# Reviewing an antibody Fv against a Methylobacteriaceae histidine kinase

The target, a histidine kinase from Methylobacteriaceae or one domain of it: MTAHEIVDLNRARAALARQCHAITKRMGAIDLAPVSMAEDLTRILLAIEAVDRALVVAGHPYLPPELQAGT

The starting Fv: VH: QVQLQQSGPGLVKPSGTLSLTCAVSGASISSRYWWSWVRQSPGRGLEWIGGILPGVNTKYSPSLKSRVTMSVDQPKNQFSLHLTSVTAADTAVYYCARMGYNYGYWGQGTLVTVSS VL: DIQLTQSPSSLSVSVGDRVTITCRASQADDVIIAWYQQKPGKAPKLLLYAADELQSGVPSRFSGSGSGTDFTLTISSLQPEDFATYYCQHVHKDFFFGGGTKVEIK

A model of the two together, with the target as the first chain:
């Protein structure tokens, strides 16, 4: 994997994380989450996992900002 | 919060072995991030020695590869540096770090002097 | 192995000055650059990653640019706390550092 591809994957990971945060924030504000919202969250989480796995295999694990202080 | 606490002797005899340990708190050493050692001497800047990406890869600087060994102790949540056949040129401040693409958490530094 | 050459090796500057530090990689392909700040007696602190991405908590007066072989760190208006040594680092396949640039009070 080239340096350019690694940077692109890291940026994509950050964008997916922002979307994940937006969805989970909305879900926590409602009493019963719609199934469609749970499906969207599932797709985003799977995409994040796929990107993270590709980055680890490439030797460039991404450390999310929220984990840099505590994990 | 992640903390890296270094330990090990600050004085090593020539031809001996430099041995340092880094204890990690606030994160698991088995986390698949780069756990590295870096040194800094007065006549030199920062010099990466090597690192471990647990379960994936271990890399050593080519200039030190023949003398360096690194290891992980998962039960103790620690990782270690061993540098053999030391000379005065190995006198430096040694840092452990979780250091990679977008992260850099460093230990406090340990001055190791190679002297008779 | 990719070698990094920083210039200048030192700067004498005043508070409020615009500071530019350069880092040249020995080859253009497969290079990812980070920037670190180090104050005496302390461990280095990550400022920027991927050439131009600001680390959380780093003031916006710090910026990075560059591609290919030539990379720069810029401090738009130097503050008293910015007197330090700055290192570029190659962060791909290995983690080699540049030689450092010491920023001193004039």
């Amino acid at each position: 994997m080239t340096a350019h591809e690694i940077v692109d994957l890291n940026r994509a990971r950050a964008a997916l994380a922002r979307q994940c945060h937006a969805i989970t924030k909305r879900m926590g504000a409602i009493d019963l989450a719609p199934v469609s919202m749970a499906e969207d969250l599932t797709r985003i989480l799977l995409a994040i996992e796929a990107v993270d796995r590709a980055l680890v295999v490439a030797g460039h694990p991404y450390l999310p900002p929220e984990l840099q202080a505590g994990t | 919060q992640v903390q890296l606490q270094q330990s090990g002797p600050g004085l090593v005899k020539p031809s001996g072995t430099l041995s340092l340990t880094c204890a990690v708190s606030g994160a698991s050493i088995s986390s698949r991030y780069w756990w590295s050692w870096v040194r800094q001497s007065p006549g030199r800047g920062l010099e990466w020695i090597g690192g471990i990406l647990p379960g994936v890869n271990t890399k050593y600087s080519p200039s030190l590869k023949s003398r360096v060994t690194m290891s992980v102790d998962q039960p103790k949540n620690q990782f270690s540096l061993h540098l053999t056949s030391v000379t005065a040129a190995d006198t430096a401040v040694y840092y452990c770090a979780r250091m990679g693409y977008n992260y850099g958490y460093w230990g406090q530094g340990t001055l190791v002097t190679v002297s008779s | 192995d990719i070698q990094l050459t920083q210039s200048p090796s030192s700067l004498s500057v005043s508070v409020g000055d615009r500071v530019t530090i350069t880092c040249r990689a020995s080859q253009a392909d497969d290079v990812i650059i980070a920037w670190y700040q180090q104050k005496p007696g302390k461990a280095p602190k990550l400022l920027l990653y991927a050439a131009d991405e600001l680390q959380s908590g780093v003031p916006s007066r710090f910026s990075g640019s560059g591609s290919g072989t030539d990379f720069t760190l810029t401090i738009s208006s130097l503050q008293p706390e910015d007197f330090a040594t700055y290192y570029c680092q190659h962060v791909h396949k290995d983690f080699f550092f540049g030689g450092g640039t010491k920023v001193e009070i004039k």

The site combined a helical face bearing target Ala3, Ile6, Val7, Asn10 and Arg11 with a second helix at Val56 and the loop from Gly59 onward. Antibody residues are marked HC (heavy chain) or LC (light chain), and numbering is sequential along each chain. All effects described here were computed from the interfaces of predicted structures, not measured. Each round began from the baseline, the best design up to that point.

## Round 1: HC Y103S and LC D52Y/H92N

HC Tyr103 rested on target Leu63, LC Asp52 formed a salt bridge with target Arg11, and LC His92 touched target Ala3 and hydrogen-bonded to His60. Replacing all three was predicted to diminish binding. No reliable pose emerged, so the cost could not be traced to a particular contact.

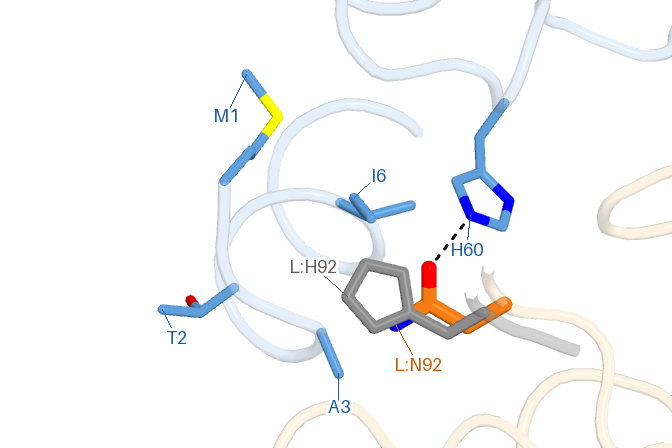
LC H92N near target Ala3 and His60, with the old side chain gray, the new one orange and target residues blue. The close-ups each come from a single predicted structure, whose polar contacts are dashed; the text counts only contacts that most of the models share.

## Round 2: HC Y101S and LC I32Y/V91S

HC Tyr101 covered target Ile6, Val7 and Asn10, LC Ile32 met target Ala3, Ile6 and Val7, and LC Val91 grazed target His60. The swaps diminished predicted binding and left the pose uncertain. Removing one ring and adding another may have spoiled the fit against this nonpolar helix face.

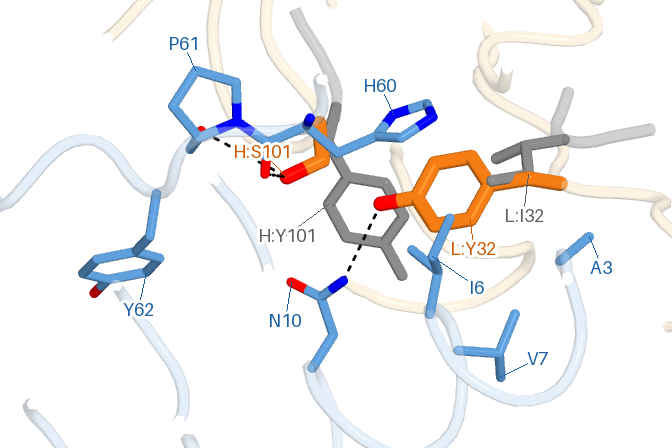
HC Y101S and LC I32Y beside target Ala3, Ile6, Val7 and Asn10.

## Round 3: HC R98Q and LC D30H/V91T

HC Arg98 lay against target Leu63, LC Asp30 hydrogen-bonded to the backbone of target Ala3, and LC Val91 brushed target His60. This combination was predicted to diminish binding. Without a dependable pose, the cause stayed open.

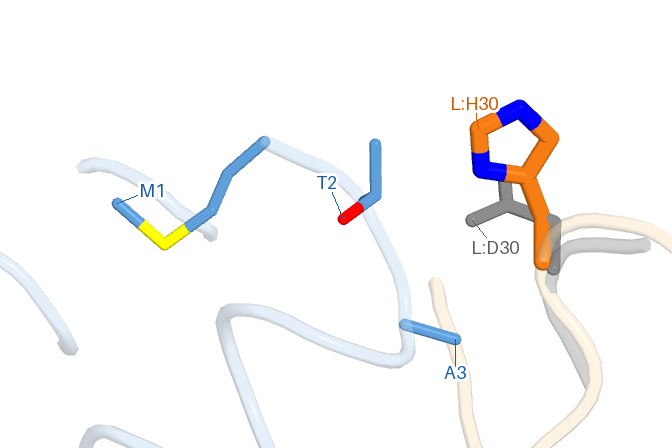
LC D30H beside target Met1, Thr2 and Ala3.

## Round 4: HC A27T/N102F

HC Ala27 had no consistent partner, whereas HC Asn102 touched target Tyr62, hydrogen-bonded to the Leu63 backbone and used its own backbone to bond with Gln68. Predicted binding diminished, and the Fv could not be placed reliably. Phenylalanine lacks asparagine's hydrogen-bonding amide, a plausible cost, although neither swap was tested alone.

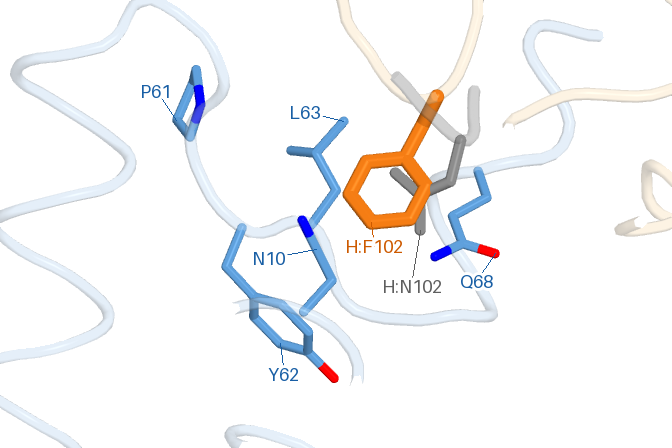
HC N102F among target Tyr62, Leu63 and Gln68.

## Round 5: LC H92Y

LC His92, in CDR-L3, sat against target Ala3 and His60 and hydrogen-bonded to the latter. Tyrosine was predicted to boost binding and joined the baseline.

LC Tyr92 kept both neighbors, added packing against target Thr2 and Ile6, and hydrogen-bonded to the Met1 backbone, while its own backbone bonded to target His60. The longer, hydroxyl-tipped side chain probably tied the target's N-terminus and loop to the Fv more fully.

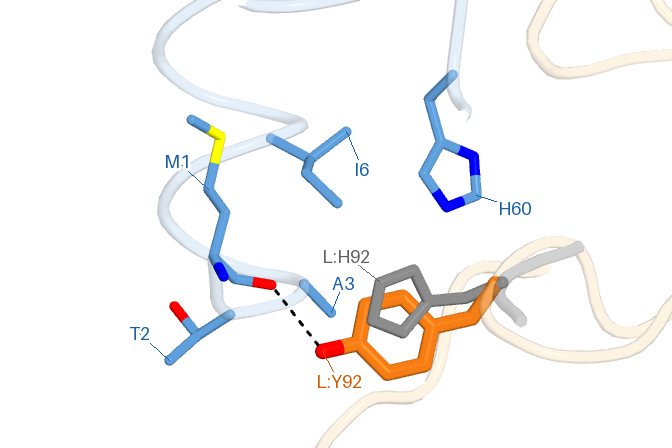
LC H92Y with target Met1, Thr2, Ala3, Ile6 and His60.

## Round 6: LC Q55L

LC Gln55, in CDR-L2, hydrogen-bonded to target Gln68. Leucine left predicted binding essentially unchanged, and the baseline stood. It only skimmed target Gln68, suggesting that the hydrogen bond had been worth little, as is common where water competes.

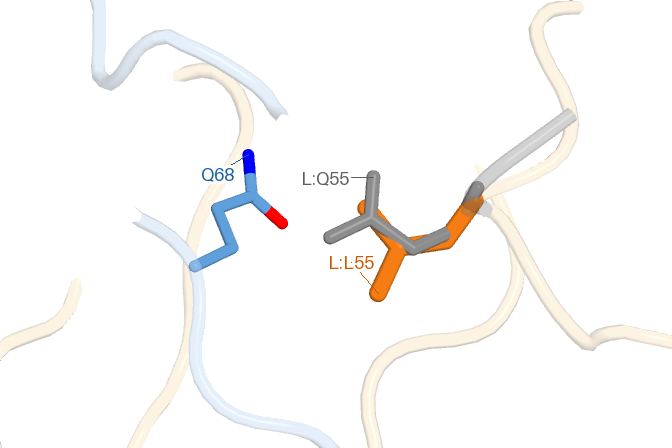
LC Q55L beside target Gln68.

## Round 7: HC N102Y/Y103V and LC Y92Q

HC Asn102 and Tyr103 held the loop around target Leu63, while LC Tyr92 spanned the target's N-terminus and His60. Changing them was predicted to diminish binding sharply. No trustworthy pose remained, perhaps because both parts of the site were disturbed at once.

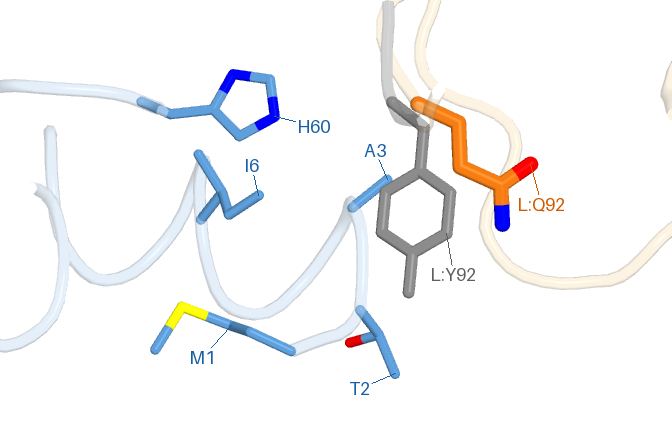
LC Y92Q near target Met1, Ile6 and His60.

## Round 8: HC Y33F/N102D and LC Y92F

HC Tyr33 lay on target Pro61 and Leu63, while HC Asn102 and LC Tyr92 bonded to the backbones of target Leu63 and Met1, respectively. These swaps greatly diminished predicted binding, and the pose was unresolved. Side-chain shapes changed little, so lost hydrogen-bond donors or the added charge may have been responsible.

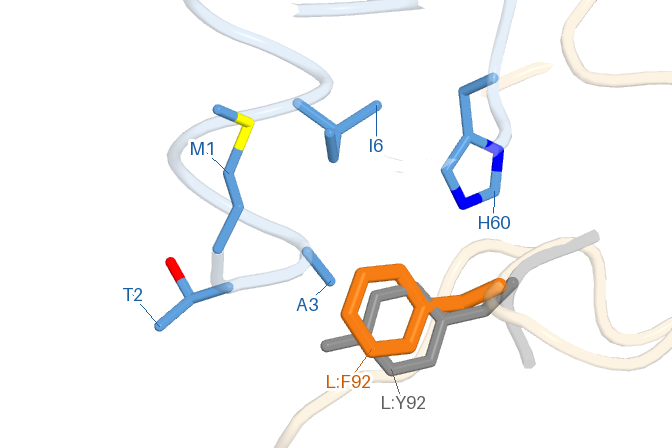
LC Y92F near target Met1, Ala3 and His60.

## Round 9: HC W34M

HC Trp34, in CDR-H1, hydrogen-bonded to the backbone of target Gly59. Methionine was predicted to diminish binding severely and yielded no credible pose. Its side chain cannot donate that bond, but the greater loss may have been the rigid indole, which can brace neighboring antibody loops.

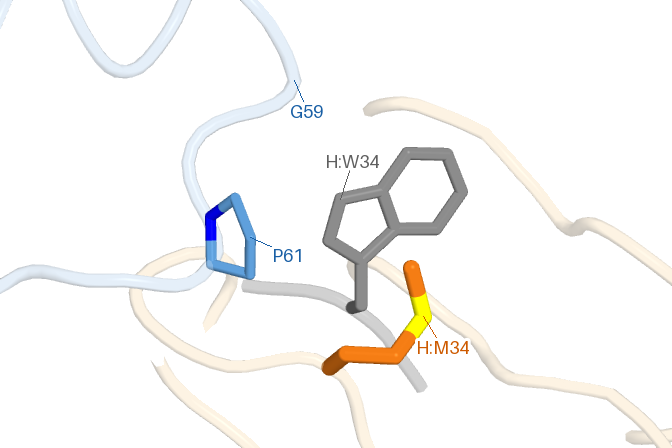
HC W34M beside target Gly59 and Pro61.

## Round 10: LC D30N/V31L/Q55L

LC Asp30 bonded to the backbone of target Ala3, LC Val31 grazed that same residue, and LC Gln55 bonded to target Gln68. Together the swaps were predicted to boost binding, and all three were carried forward.

LC Asn30 kept the hydrogen bond and also nestled against target Ala3, while both leucines made only glancing contact. HC Tyr105 gained target Ala69, and LC Tyr92 lost target Thr2. Since LC Q55L alone had been neutral, the CDR-L1 pair probably mattered, perhaps because an uncharged amide sat more easily against alanine.

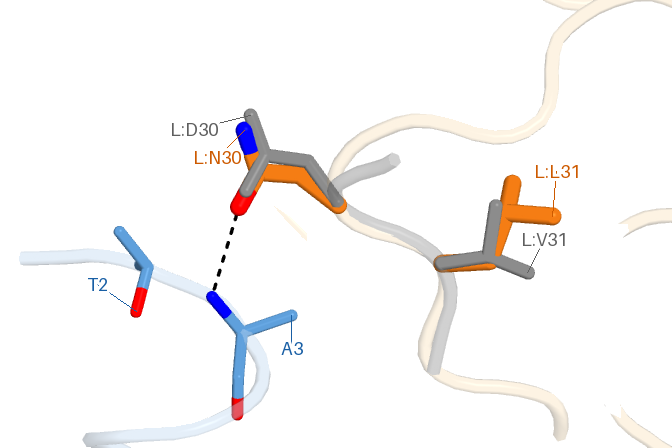
LC D30N/V31L beside target Thr2 and Ala3.

## Round 11: HC N102R and LC L31F/E53P

HC Asn102 engaged target Tyr62, Leu63 and Gln68, LC Leu31 brushed target Ala3, and LC Glu53 formed a salt bridge with target Arg11. Predicted binding diminished steeply, with no settled pose. The bulkier side chains may have crowded the site, and proline could have distorted CDR-L2 besides removing its charge pair.

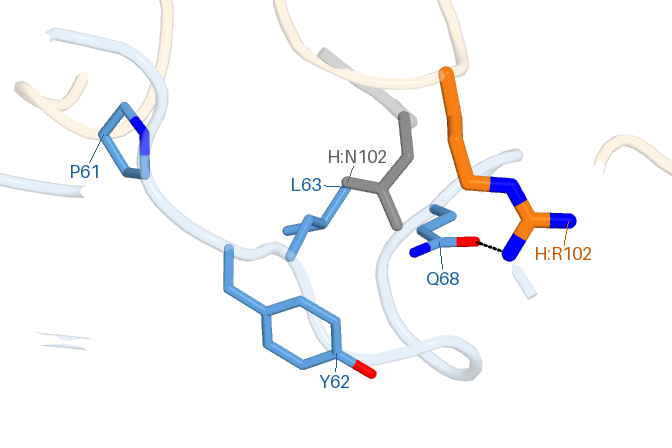
HC N102R among target Pro61, Tyr62, Leu63 and Gln68.

## Round 12: HC R32Y

HC Arg32, in CDR-H1, leaned on target Val56. Tyrosine there was predicted to diminish binding.

The ring kept that contact, but the pose shifted. HC Tyr101 gained a hydrogen bond to target His60, and HC Tyr105 reached target Leu67 and Thr71. Meanwhile HC Tyr33 lost target Leu63, HC Leu53 lost target Pro61, and HC Trp34 lost its bond to target Gly59. A stiff ring apparently suited this helix end less well than flexible, charged arginine.

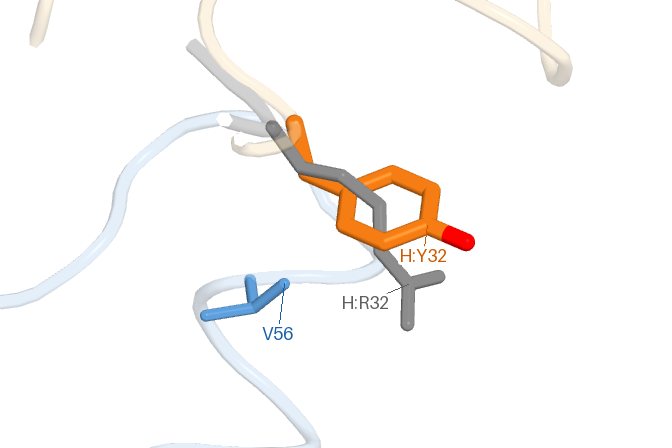
HC R32Y beside target Val56, with the old binder laid onto the new pose.

## Round 13: LC N30D/L31I/Y92H

LC Asn30 held target Ala3, LC Leu31 grazed it, and LC Tyr92 reached target Met1, Ala3, Ile6 and His60. The swaps, two of which restored starting residues, diminished predicted binding. LC Asp30 kept only its hydrogen bond, LC His92 lost target Met1 and Ile6, and HC Tyr105 left target Ala69. Thinner coverage of the target's N-terminus was the likely cost.

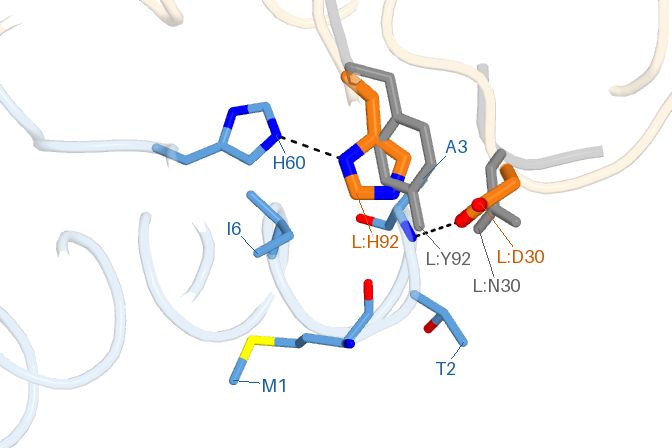
LC N30D/Y92H with target Met1, Ala3, Ile6 and His60.

## Round 14: HC Y33F

HC Tyr33 rested on target Pro61 and Leu63. Removing its hydroxyl made no appreciable difference to predicted binding, and the baseline was retained. Phenylalanine kept both contacts, so the ring appeared sufficient for this nonpolar patch.

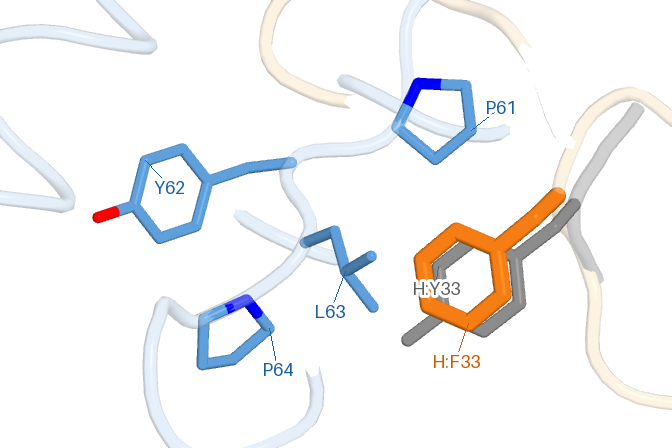
HC Y33F against target Pro61 and Leu63.

## Round 15: HC L53I/R98H

HC Leu53 covered target Gly59 and Pro61, and HC Arg98 met target Leu63. The pair of swaps was predicted to diminish binding.

Isoleucine preserved its contacts, but histidine scarcely reached target Leu63. HC Val56 gained contact with target Val56, and HC Tyr105 traded target Ala69 for Gln68. The shorter side chain at HC position 98 was the likelier cause, though it was never isolated.

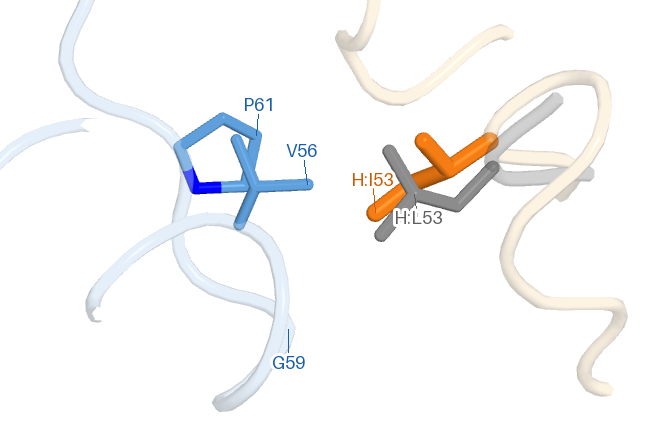
HC L53I near target Val56, Gly59 and Pro61.

## Round 16: LC V91T

LC Val91 lightly touched target His60. Threonine, similar in shape but polar, diminished predicted binding. Its backbone gained a hydrogen bond to target His60, so the contacts did not explain the result.

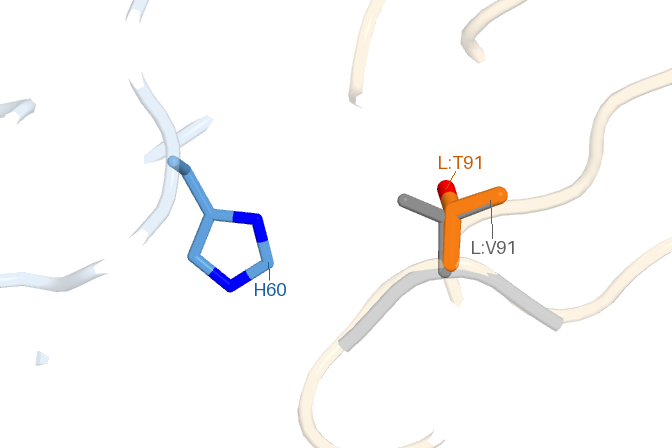
LC V91T beside target His60.

## Round 17: HC Y33F/V56D

HC Tyr33 lay on target Pro61 and Leu63, and HC Val56, in CDR-H2, skimmed target Val56. The swaps were predicted to boost binding greatly, and both entered the baseline.

HC Phe33 kept its partners, while HC Asp56 had no lasting target contact. Elsewhere, HC Arg32 gained hydrogen bonds to the backbones of target Val56 and Val57, and the HC Tyr101 backbone bonded to target His60. HC Trp34 lost its bond to target Gly59, HC Leu53 left target Pro61, and HC Asn102 left target Tyr62.

Because HC Y33F alone had been neutral, the gain pointed to HC V56D, by itself or in combination. The aspartate may have acted indirectly, orienting HC Arg32 toward the carbonyls at the end of the target helix.

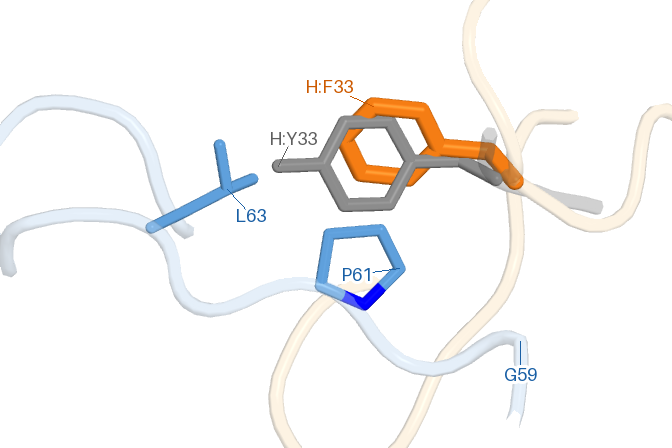
HC Y33F near target Gly59, Pro61 and Leu63, with the old binder laid onto the new pose.

## Round 18: LC Y92M

LC Tyr92 touched target Thr2, Ala3 and Ile6 and hydrogen-bonded to Met1 and His60. Methionine was predicted to diminish binding. It retained target Ala3, Ile6 and the bond to His60 but lost Met1 and Thr2, suggesting that nonpolar bulk could not replace tyrosine's ring and hydroxyl.

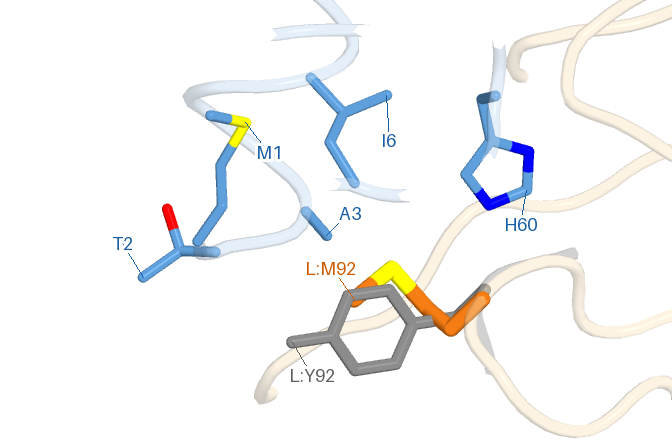
LC Y92M with target Met1, Thr2, Ala3, Ile6 and His60.

## The resulting design: HC Y33F/V56D and LC D30N/V31L/Q55L/H92Y

The best design overall came from round 17: VH: QVQLQQSGPGLVKPSGTLSLTCAVSGASISSRFWWSWVRQSPGRGLEWIGGILPGDNTKYSPSLKSRVTMSVDQPKNQFSLHLTSVTAADTAVYYCARMGYNYGYWGQGTLVTVSS VL: DIQLTQSPSSLSVSVGDRVTITCRASQADNLIIAWYQQKPGKAPKLLLYAADELLSGVPSRFSGSGSGTDFTLTISSLQPEDFATYYCQHVYKDFFFGGGTKVEIK

Its swaps were predicted to boost binding far beyond the start, with moderate confidence in the modelled interface.

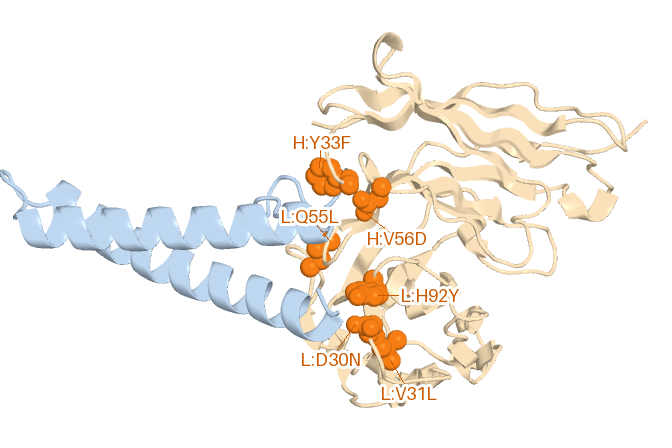
The whole final complex, with the target pale blue, the binder pale orange and side chains that differ from the start as orange spheres.

## What the predictions favored

At the target's N-terminus, the predictions favored tyrosine at LC position 92, where it combined packing with a hydrogen bond to the target backbone. LC Asn30 held target Ala3, although its benefit was never isolated. LC Ile32 and HC Tyr101 supplied nonpolar cover for target Ile6 and Val7.

Around target Pro61 and Leu63, either phenylalanine or tyrosine served at HC position 33, alongside HC Tyr103. The helix end at target Val56 and Val57 favored HC Arg32, apparently helped by HC Asp56. HC Trp34 was worth keeping even though its hydrogen bond proved dispensable, while LC position 55 accepted glutamine or leucine.

The clearest swaps to avoid were HC W34M, HC R32Y, LC V91T and LC Y92M, each predicted to diminish binding alone. Every design that replaced HC Arg98, Tyr101, Asn102 or Tyr103 also fared worse, always alongside other swaps, so the predictions more tentatively favored leaving CDR-H3 intact.